How does a small protein grip a surface that mixes greasy side chains, charges and backbone groups in need of hydrogen bonds? That is the problem posed by this site on CSEP0275, a putative effector protein from Blumeria, and our candidate is a 64-residue minibinder. Every structure and outcome here is computed, with nothing measured in a laboratory.

The target: MLSRTKFVALASAFSSLFVVASAWPINEGATCQQDAWDGDALISIRDQNCGWRGNDYTLWNPDNLPYSRSASGSQSNEFYIRLPRSRPLESFYAGEMSNNYAVFDRNCNFAKVVYLDYSLAISGTGVDQSVVEDCERGYNPARF

The starting binder: MKYFDDGYYFKAKKNKKGGYVVFMFKEGEKFPLIIVFLPEDDLSEEELEEIYDELYDLFVLRRR

Folding the sequences together gives this model.
């Protein structure tokens, strides 16, 4: 039978899919030390900052961004957008800000949610990626 | 640094590994609302102020 040849091709395709699927799907949400957001909450934050321009879903005016003038790679497109608390203490504190950031590129592709202590991260030399802590992929509010 | 009348303000710091990090704050908040990495080196203060104006338009005026 030809099963061995089909298995090798299938395994190669699965390996490629696994590499591609290493991205963090926005619809899975995120869980951090003190807050968690479901996919709808993260999508809402994305959609507050993004819109359609023809067939492209991008930041609201990407041609005016500094990166469009001299962008030199994917790192030039990271935007950290501060998330509101996912567990407001009372309704009149809705929208209170957390210490967590959703990370997007200029084309509004979601990358991750992180914790960032601004006072530790920027002392002296700017934001050091070693003090940015990735949150957990997936929505698990029972942790709190 | 640049302040706007509605309490938003911007700072930039040169990144040790190249480029700049730009922060947008709202008065009364300890942590920045937006952080942007810029790959360009050797930006003048005038160029940074143009960038602050563009980020203010994007993240403050567009949200109104």
């Amino acid at each position: 039978m030809l099963s061995r040849t089909k298995f090798v091709a299938l395994a190669s395709a699965f390996s490629s899919l696994f590499v591609v699927a290493s991205a963090w799907p926005i619809n899975e949400g995120a869980t951090c030390q003190q807050d968690a957001w479901d996919g709808d909450a993260l999508i809402s934050i994305r959609d507050q900052n993004c819109g359609w321009r023809g067939n492209d879903y991008t930041l609201w005016n990407p041609d005016n961004l500094p990166y469009s003038r001299s962008a030199s790679g994917s790192q030039s497109n990271e935007f950290y957008i501060r998330l509101p608390r996912s567990r407001p203490l009372e309704s009149f504190y809705a929208g209170e800000m957390s210490n967590n950031y959703a990370v997007f590129d200029r084309n509004c592709n979601f990358a991750k949610v992180v914790y960032l202590d601004y006072s530790l991260a920027i002392s002296g030399t700017g934001v050091d990626q070693s003090v940015v802590e990735d949150c957990e992929r997936g929505y698990n509010p029972a942790r709190f | 640094m640049k302040y706007f009348d509605d309490g938003y303000y911007f700072k930039a710091k040169k990144n040790k590994k190249g480029g700049y990090v730009v922060f947008m704050f709202k008065e009364g908040e300890k942590f920045p609302l937006i952080i942007v990495f810029l790959p360009e080196d050797d930006l003048s203060e005038e160029e940074l102020e143009e960038i602050y104006d563009e980020l203010y338009d994007l993240f403050v005026l567009r949200r109104r």

In the starting model, the binder's fourth strand pairs with the target strand bearing Y80 and R82, while its helix lies against target L59, W60 and L65. Each mutant is made from, and compared with, the best design so far, called the parent.

## Positions 35, 38 and 58

What should we expect of I35Q+L38F+L58R? Weaker predicted binding. In the parent, strand residue I35 rests against target Y80, Y101 and L116, L38 against target Y67, and helix residue L58 against target L59 and W60. The mutant cannot be placed reliably. Making two greasy contacts polar may be the cost, but no change is isolated.

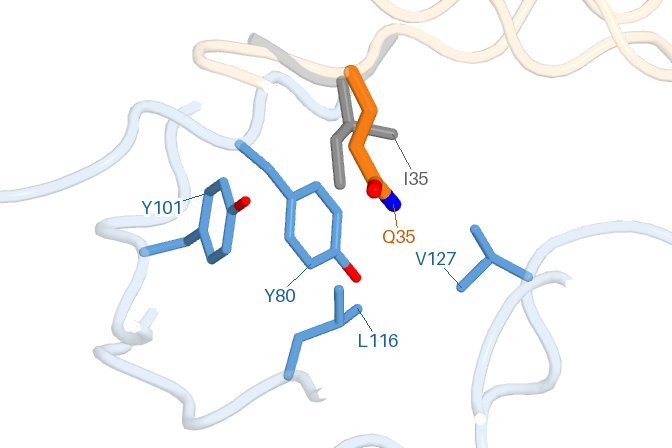
I35Q overlaid on the parent's pose, with the old side chain gray, the new one orange, and target Y80, Y101 and L116 blue. Only one of the repeated predictions is pictured each time, with dashes for its possible hydrogen bonds; some don't hold up in repeat predictions, and the text doesn't count them.

## Position 39

Is P39W positive, negative or null for affinity? Negative, the prediction says. The binder's loop proline sits against target Y67 and S76, and no dependable arrangement emerges with tryptophan. Perhaps the large ring does not fit, or the loop needs proline's rigidity.

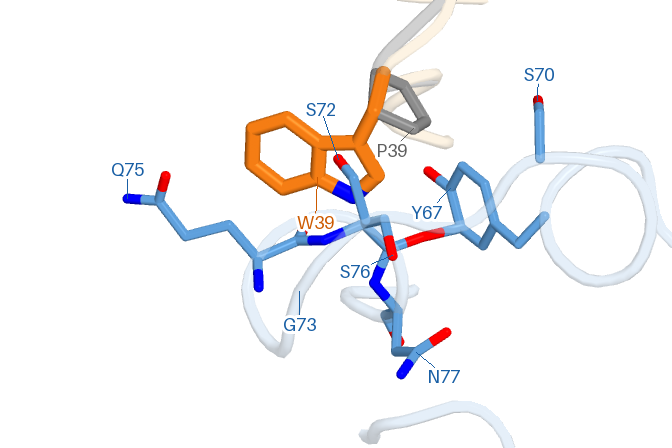
P39W on the parent's pose, near target Y67, S76 and N77.

## Positions 35, 50 and 51

Does I35Q+E50L+I51V retain less affinity than the parent? Yes, it is predicted to retain less. In the parent's helix, E50 has no steady partner and I51 touches target P66. The mutant's contacts are uncertain. I35Q now appears in two setbacks, which makes it a suspect, though it has company both times.

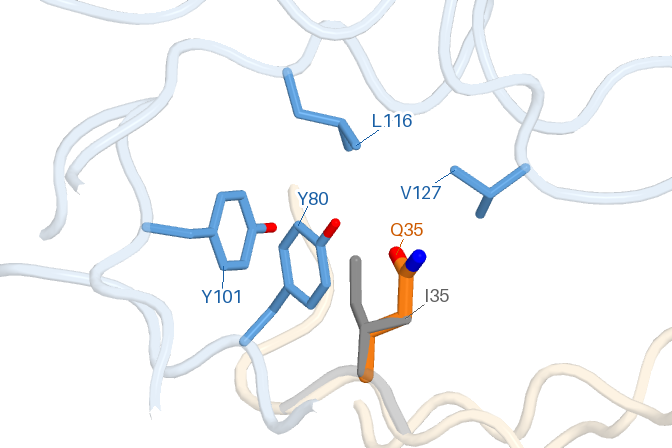
I35Q on the parent's pose, among target Y80, Y101, L116 and V127.

## Position 63

Is R63K predicted to improve on the parent? No, it is a step backward. Binder R63, at the helix's end, hydrogen-bonds to target N49. Lysine keeps the charge, and without a trustworthy pose the contacts cannot explain the loss in this parent.

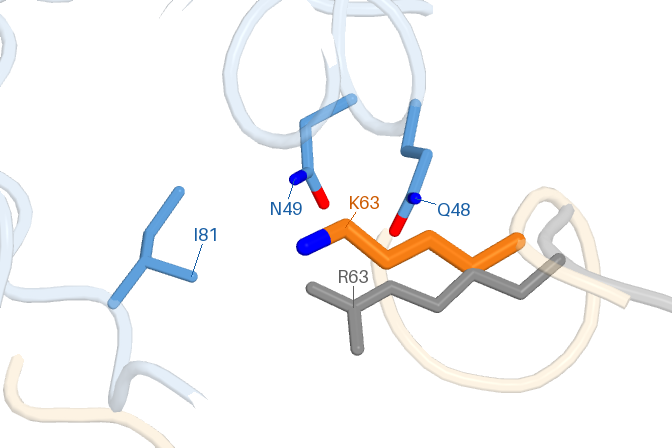
R63K on the parent's pose, beside target Q48 and N49.

## Position 31

Does F31R help or harm binding? It harms predicted binding. Binder F31 lies in a loop against target R82, N99, D117 and Y118. Where arginine would settle is unclear, but a positive charge so near target R82 could be unwelcome.

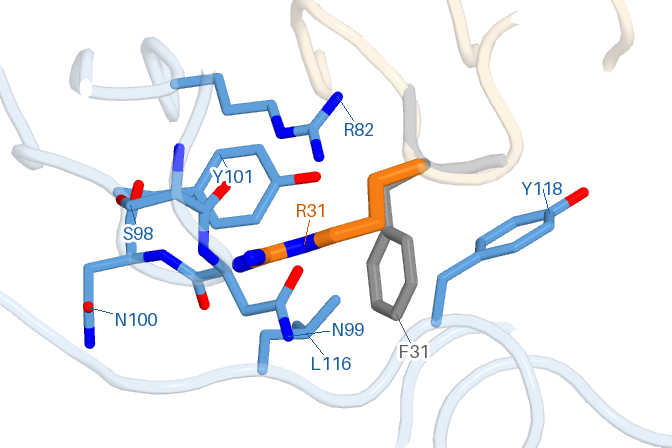
F31R on the parent's pose, with target R82, N99 and Y118.

## Position 29

How does E29L change affinity? It is expected to lower it. The binder's loop glutamate forms a salt bridge with target R82, which leucine cannot do. The mutant has no settled pose, and the missing charge pair is a plausible reason.

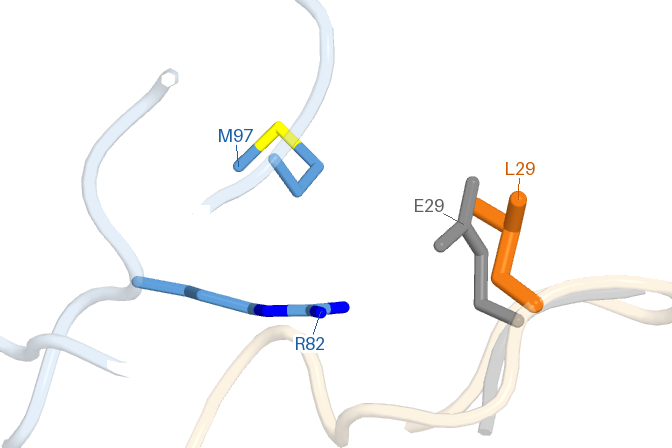
E29L on the parent's pose, near target R82 and M97.

## Position 59

What is the expected effect of F59I? Diminished binding. From the helix, binder F59 reaches target N49 and F79. Isoleucine's contacts are unresolved, but since it too is hydrophobic, the ring's reach or flat shape may matter.

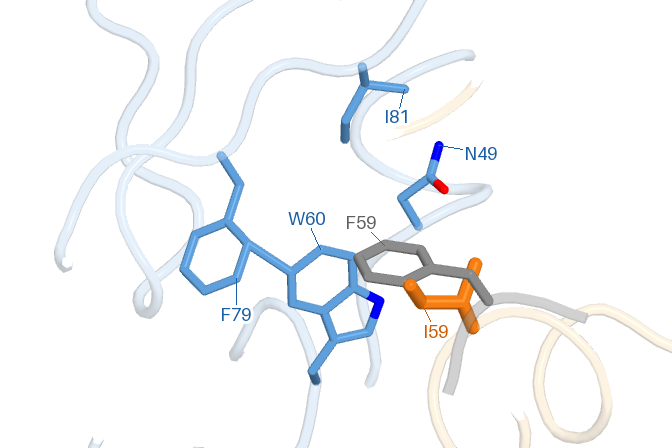
F59I with target N49, W60, F79 and I81.

## Positions 29 to 31

How would you rate E29Y+K30V+F31I for affinity? Negative, by the computation. These loop changes remove the charge that pairs with target R82, a lysine that only grazes target Y118, and a ring that touches both. No clear pose results, and we cannot divide the blame.

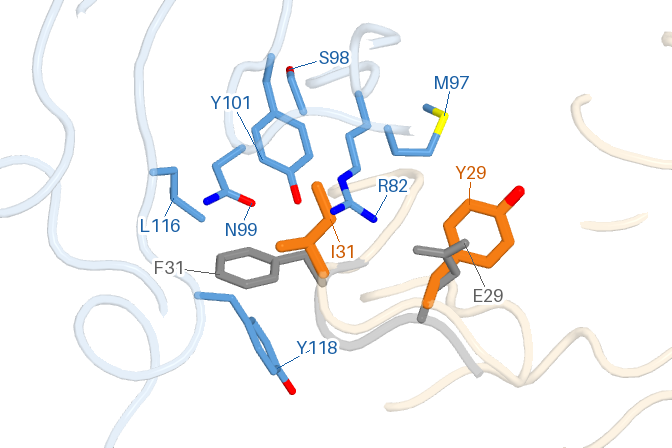
F31I and E29Y on the parent's pose, with target R82, N99 and Y118.

## Position 34

Does I34M hold less affinity than the parent? Yes, less is predicted. Binder I34 leans on target I81, while methionine's placement is uncertain. Side chains branched at the beta carbon favor strands, so losing that branch may hurt. The starting design remains the parent.

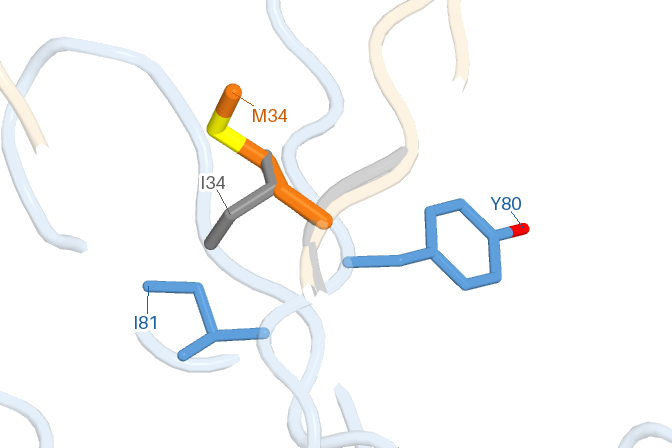
I34M on the parent's pose, beside target Y80 and I81.

## Position 40

Is E40K a predicted improvement? Yes, a large one. The binder's loop glutamate touches target S70, whereas lysine touches target S68, and binder R62 loses its contact with target W60. These small shifts hardly explain the gain, though a positive charge may better suit the region around target D63. This mutant becomes the parent.

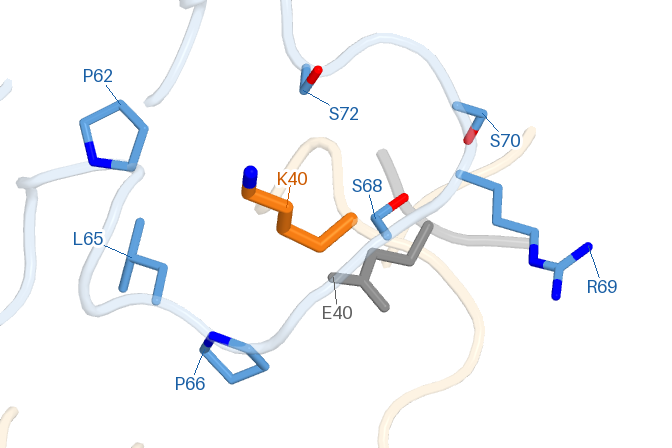
E40K among target P62, S68, R69 and S70.

## Positions 25 and 35

Plainly, does F25S+I35Y help or harm? It greatly harms modelled binding. Serine removes the binder ring that meets target Y118, while tyrosine adds bulk where I35 fits against target Y80, Y101 and L116. Either a gap or crowding could explain why no convincing complex emerges.

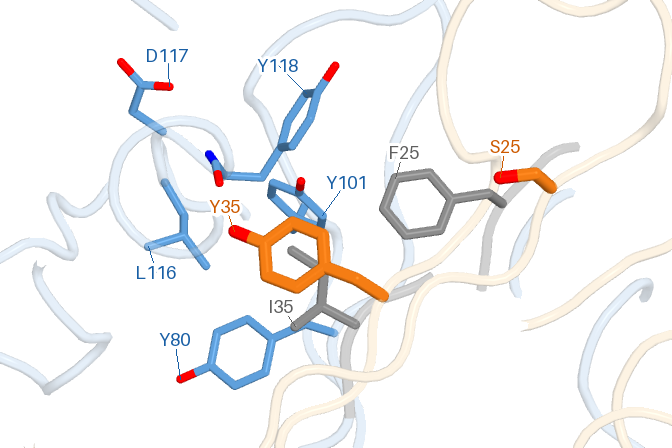
I35Y and F25S with target Y80, Y101, L116 and Y118.

## Positions 30, 38 and 55

What does K30E+L38V+L55P do to affinity? It is predicted to lower it sharply. In this parent, K30 only brushes target Y118, L38 has no steady partner, and L55 meets target L59. The new contacts are unknown. Proline may disrupt the binder's helix, although it is not tested alone.

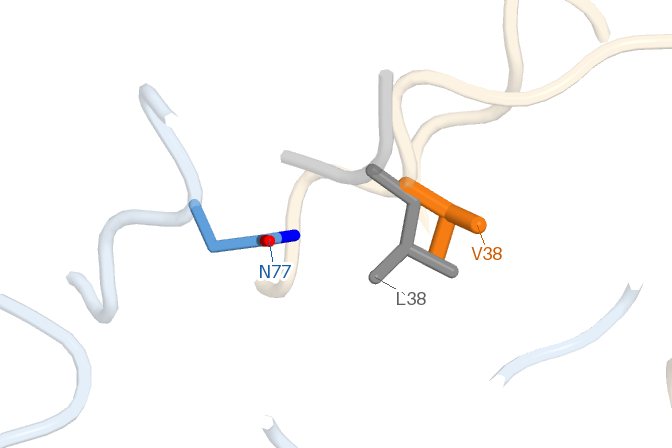
L38V on the parent's pose, near target N77.

## Positions 23, 34 and 51

What should we expect of F23L+I34V+I51V? Enhanced binding, in the prediction. Binder L23 now reaches target Y118 and V51 reaches target W60, where their predecessors have no steady contact. Binder V34 keeps its beta branch but trades target I81 for a light touch on Y80.

Elsewhere, binder F37 gains target Q75, and binder L38 gains target W60 and P62. Smaller hydrophobic side chains may let the surfaces settle together, but the credit belongs to the set. All three changes carry forward.

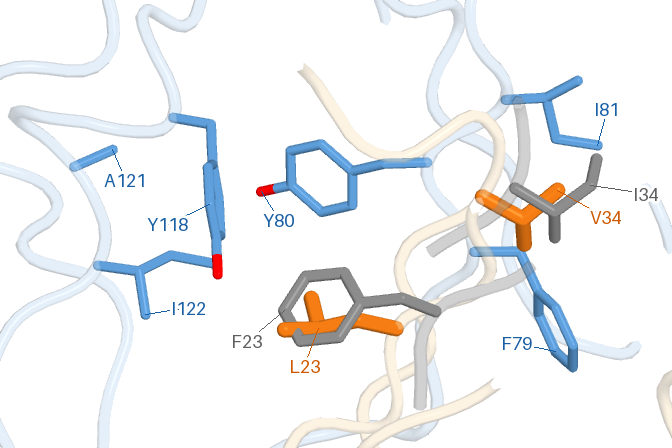
F23L and I34V with target Y80, I81, Y118 and I122.

## Positions 13 and 31

Is K13Y+F31N positive, negative or null? Strongly negative for predicted affinity. The parent's strand residue K13 lies against target I122, and its F31 against target R82, N99 and Y118. With no reliable pose, this mutant alone cannot tell us which change matters.

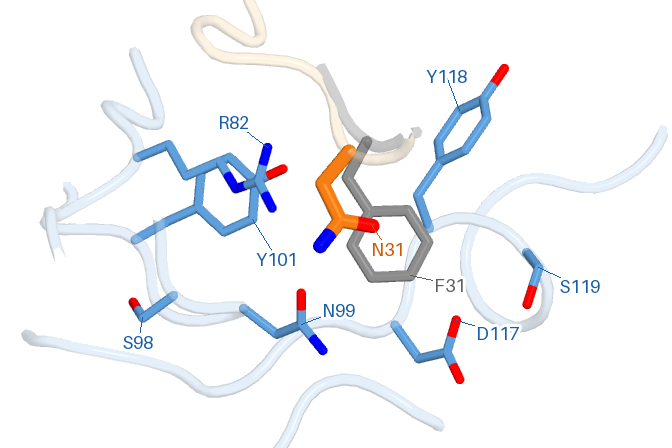
F31N on the parent's pose, with target R82, N99 and Y118.

## Positions 31 and 63

Does F31N+R63K retain less affinity than the parent? No, it is predicted to hold more. Binder N31 keeps the backbone hydrogen bond to target R82 and the contact with Y118, and adds a hydrogen bond to target N99. Binder K63 still bonds to target N49 but no longer touches Q48. Binder L43 and E47 gain target L65, while binder L38 leaves target W60 and P62.

A small amide plausibly suits this partly polar patch, which casts suspicion on K13Y in the previous mutant. Yet R63K alone hurts the starting design, so context may matter for either change. Both carry forward.

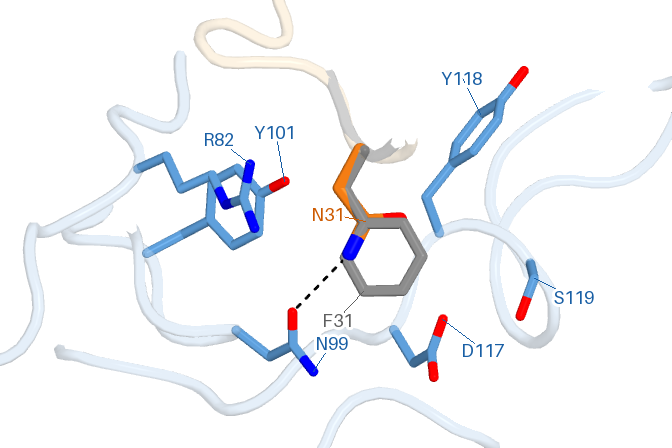
F31N beside target R82, N99, Y101 and Y118.

## Positions 23, 40 and 58

Is L23F+K40E+L58Y predicted to be an improvement? No, it is a long step backward. By now, binder K40 forms a salt bridge with target D63, which glutamate would be expected to repel. Binder L23 fits against target Y118 and I122, and binder L58 against target W52, Y57 and W60, so larger rings might crowd either spot. The mutant yields no dependable pose to help us choose among these explanations.

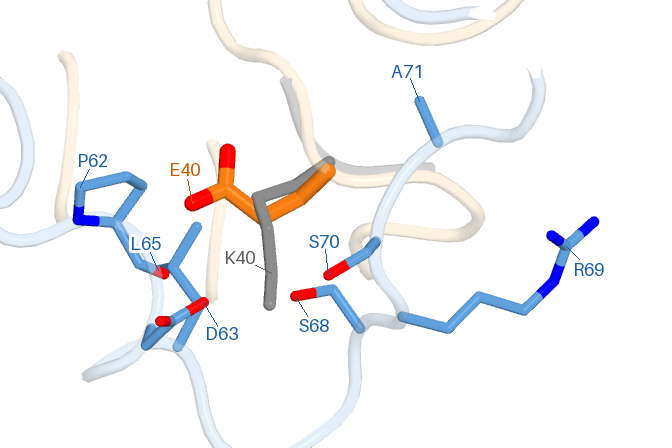
K40E on the parent's pose, near target D63, S68 and R69.

## Positions 31, 39 and 57

Does N31F+P39S+D57E help or harm? It does great harm to predicted binding. Binder F31 packs against target N99 without asparagine's hydrogen bond. Binder S39 bonds to target Q75 and N77 but lacks proline's contacts with target P62 and A71. On the helix, E57 loses aspartate's hydrogen bond to target Y57.

The whole binder shifts, breaking its K40 salt bridge to target D63 and its K16 backbone bond to target T125. That rearrangement may explain the loss, though we cannot assign it to one change.

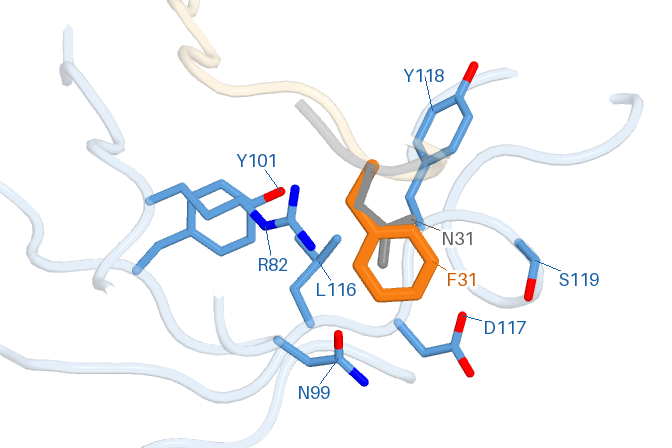
N31F with target R82, N99, D117 and Y118.

## What the target wants

The best design overall is F23L+F31N+I34V+E40K+I51V+R63K, which is predicted to bind far better than the start.

Its sequence: MKYFDDGYYFKAKKNKKGGYVVLMFKEGEKNPLVIVFLPKDDLSEEELEEVYDELYDLFVLRKR

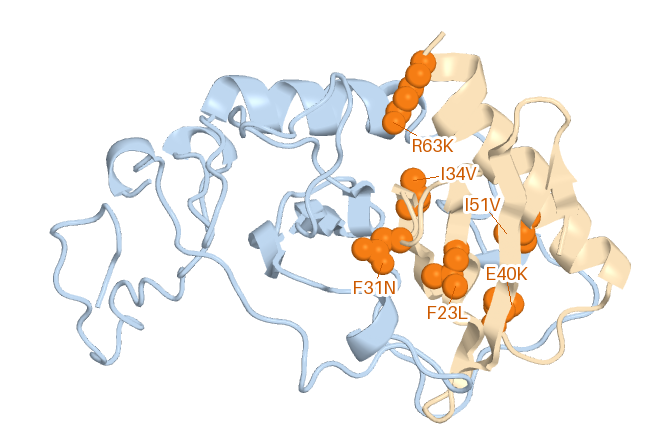
The final complex, with the target pale blue, the binder pale orange, and side chains that differ from the start as orange spheres.

The predictions favor a binder strand whose residues 33, 35 and 37 pair with the backbone of target R82, Y80 and E78. Its side chains are hydrophobic, with isoleucine at 35 and a beta-branched residue at 34. Next door, binder L23 and F25 cover target Y118. On the helix, L58 meets target W52, Y57 and W60, and an aromatic ring at 59 meets target F79.

Around this core they favor complementary charges: glutamate at binder 29 for target R82 and, as the clearest single gain, lysine at binder 40 near target D63. Proline suits binder 39. Binder N31 and K63 offer hydrogen bonds to target N99 and N49, though their benefit is seen only as a pair.

The predictions disfavor removing the binder's acid at 29, or placing arginine at 31, methionine at 34, tryptophan at 39, glutamate at 40 or isoleucine at 59. Less certainly, since these come only with other changes, they also argue against polar or bulky replacements at 35 and proline within the helix.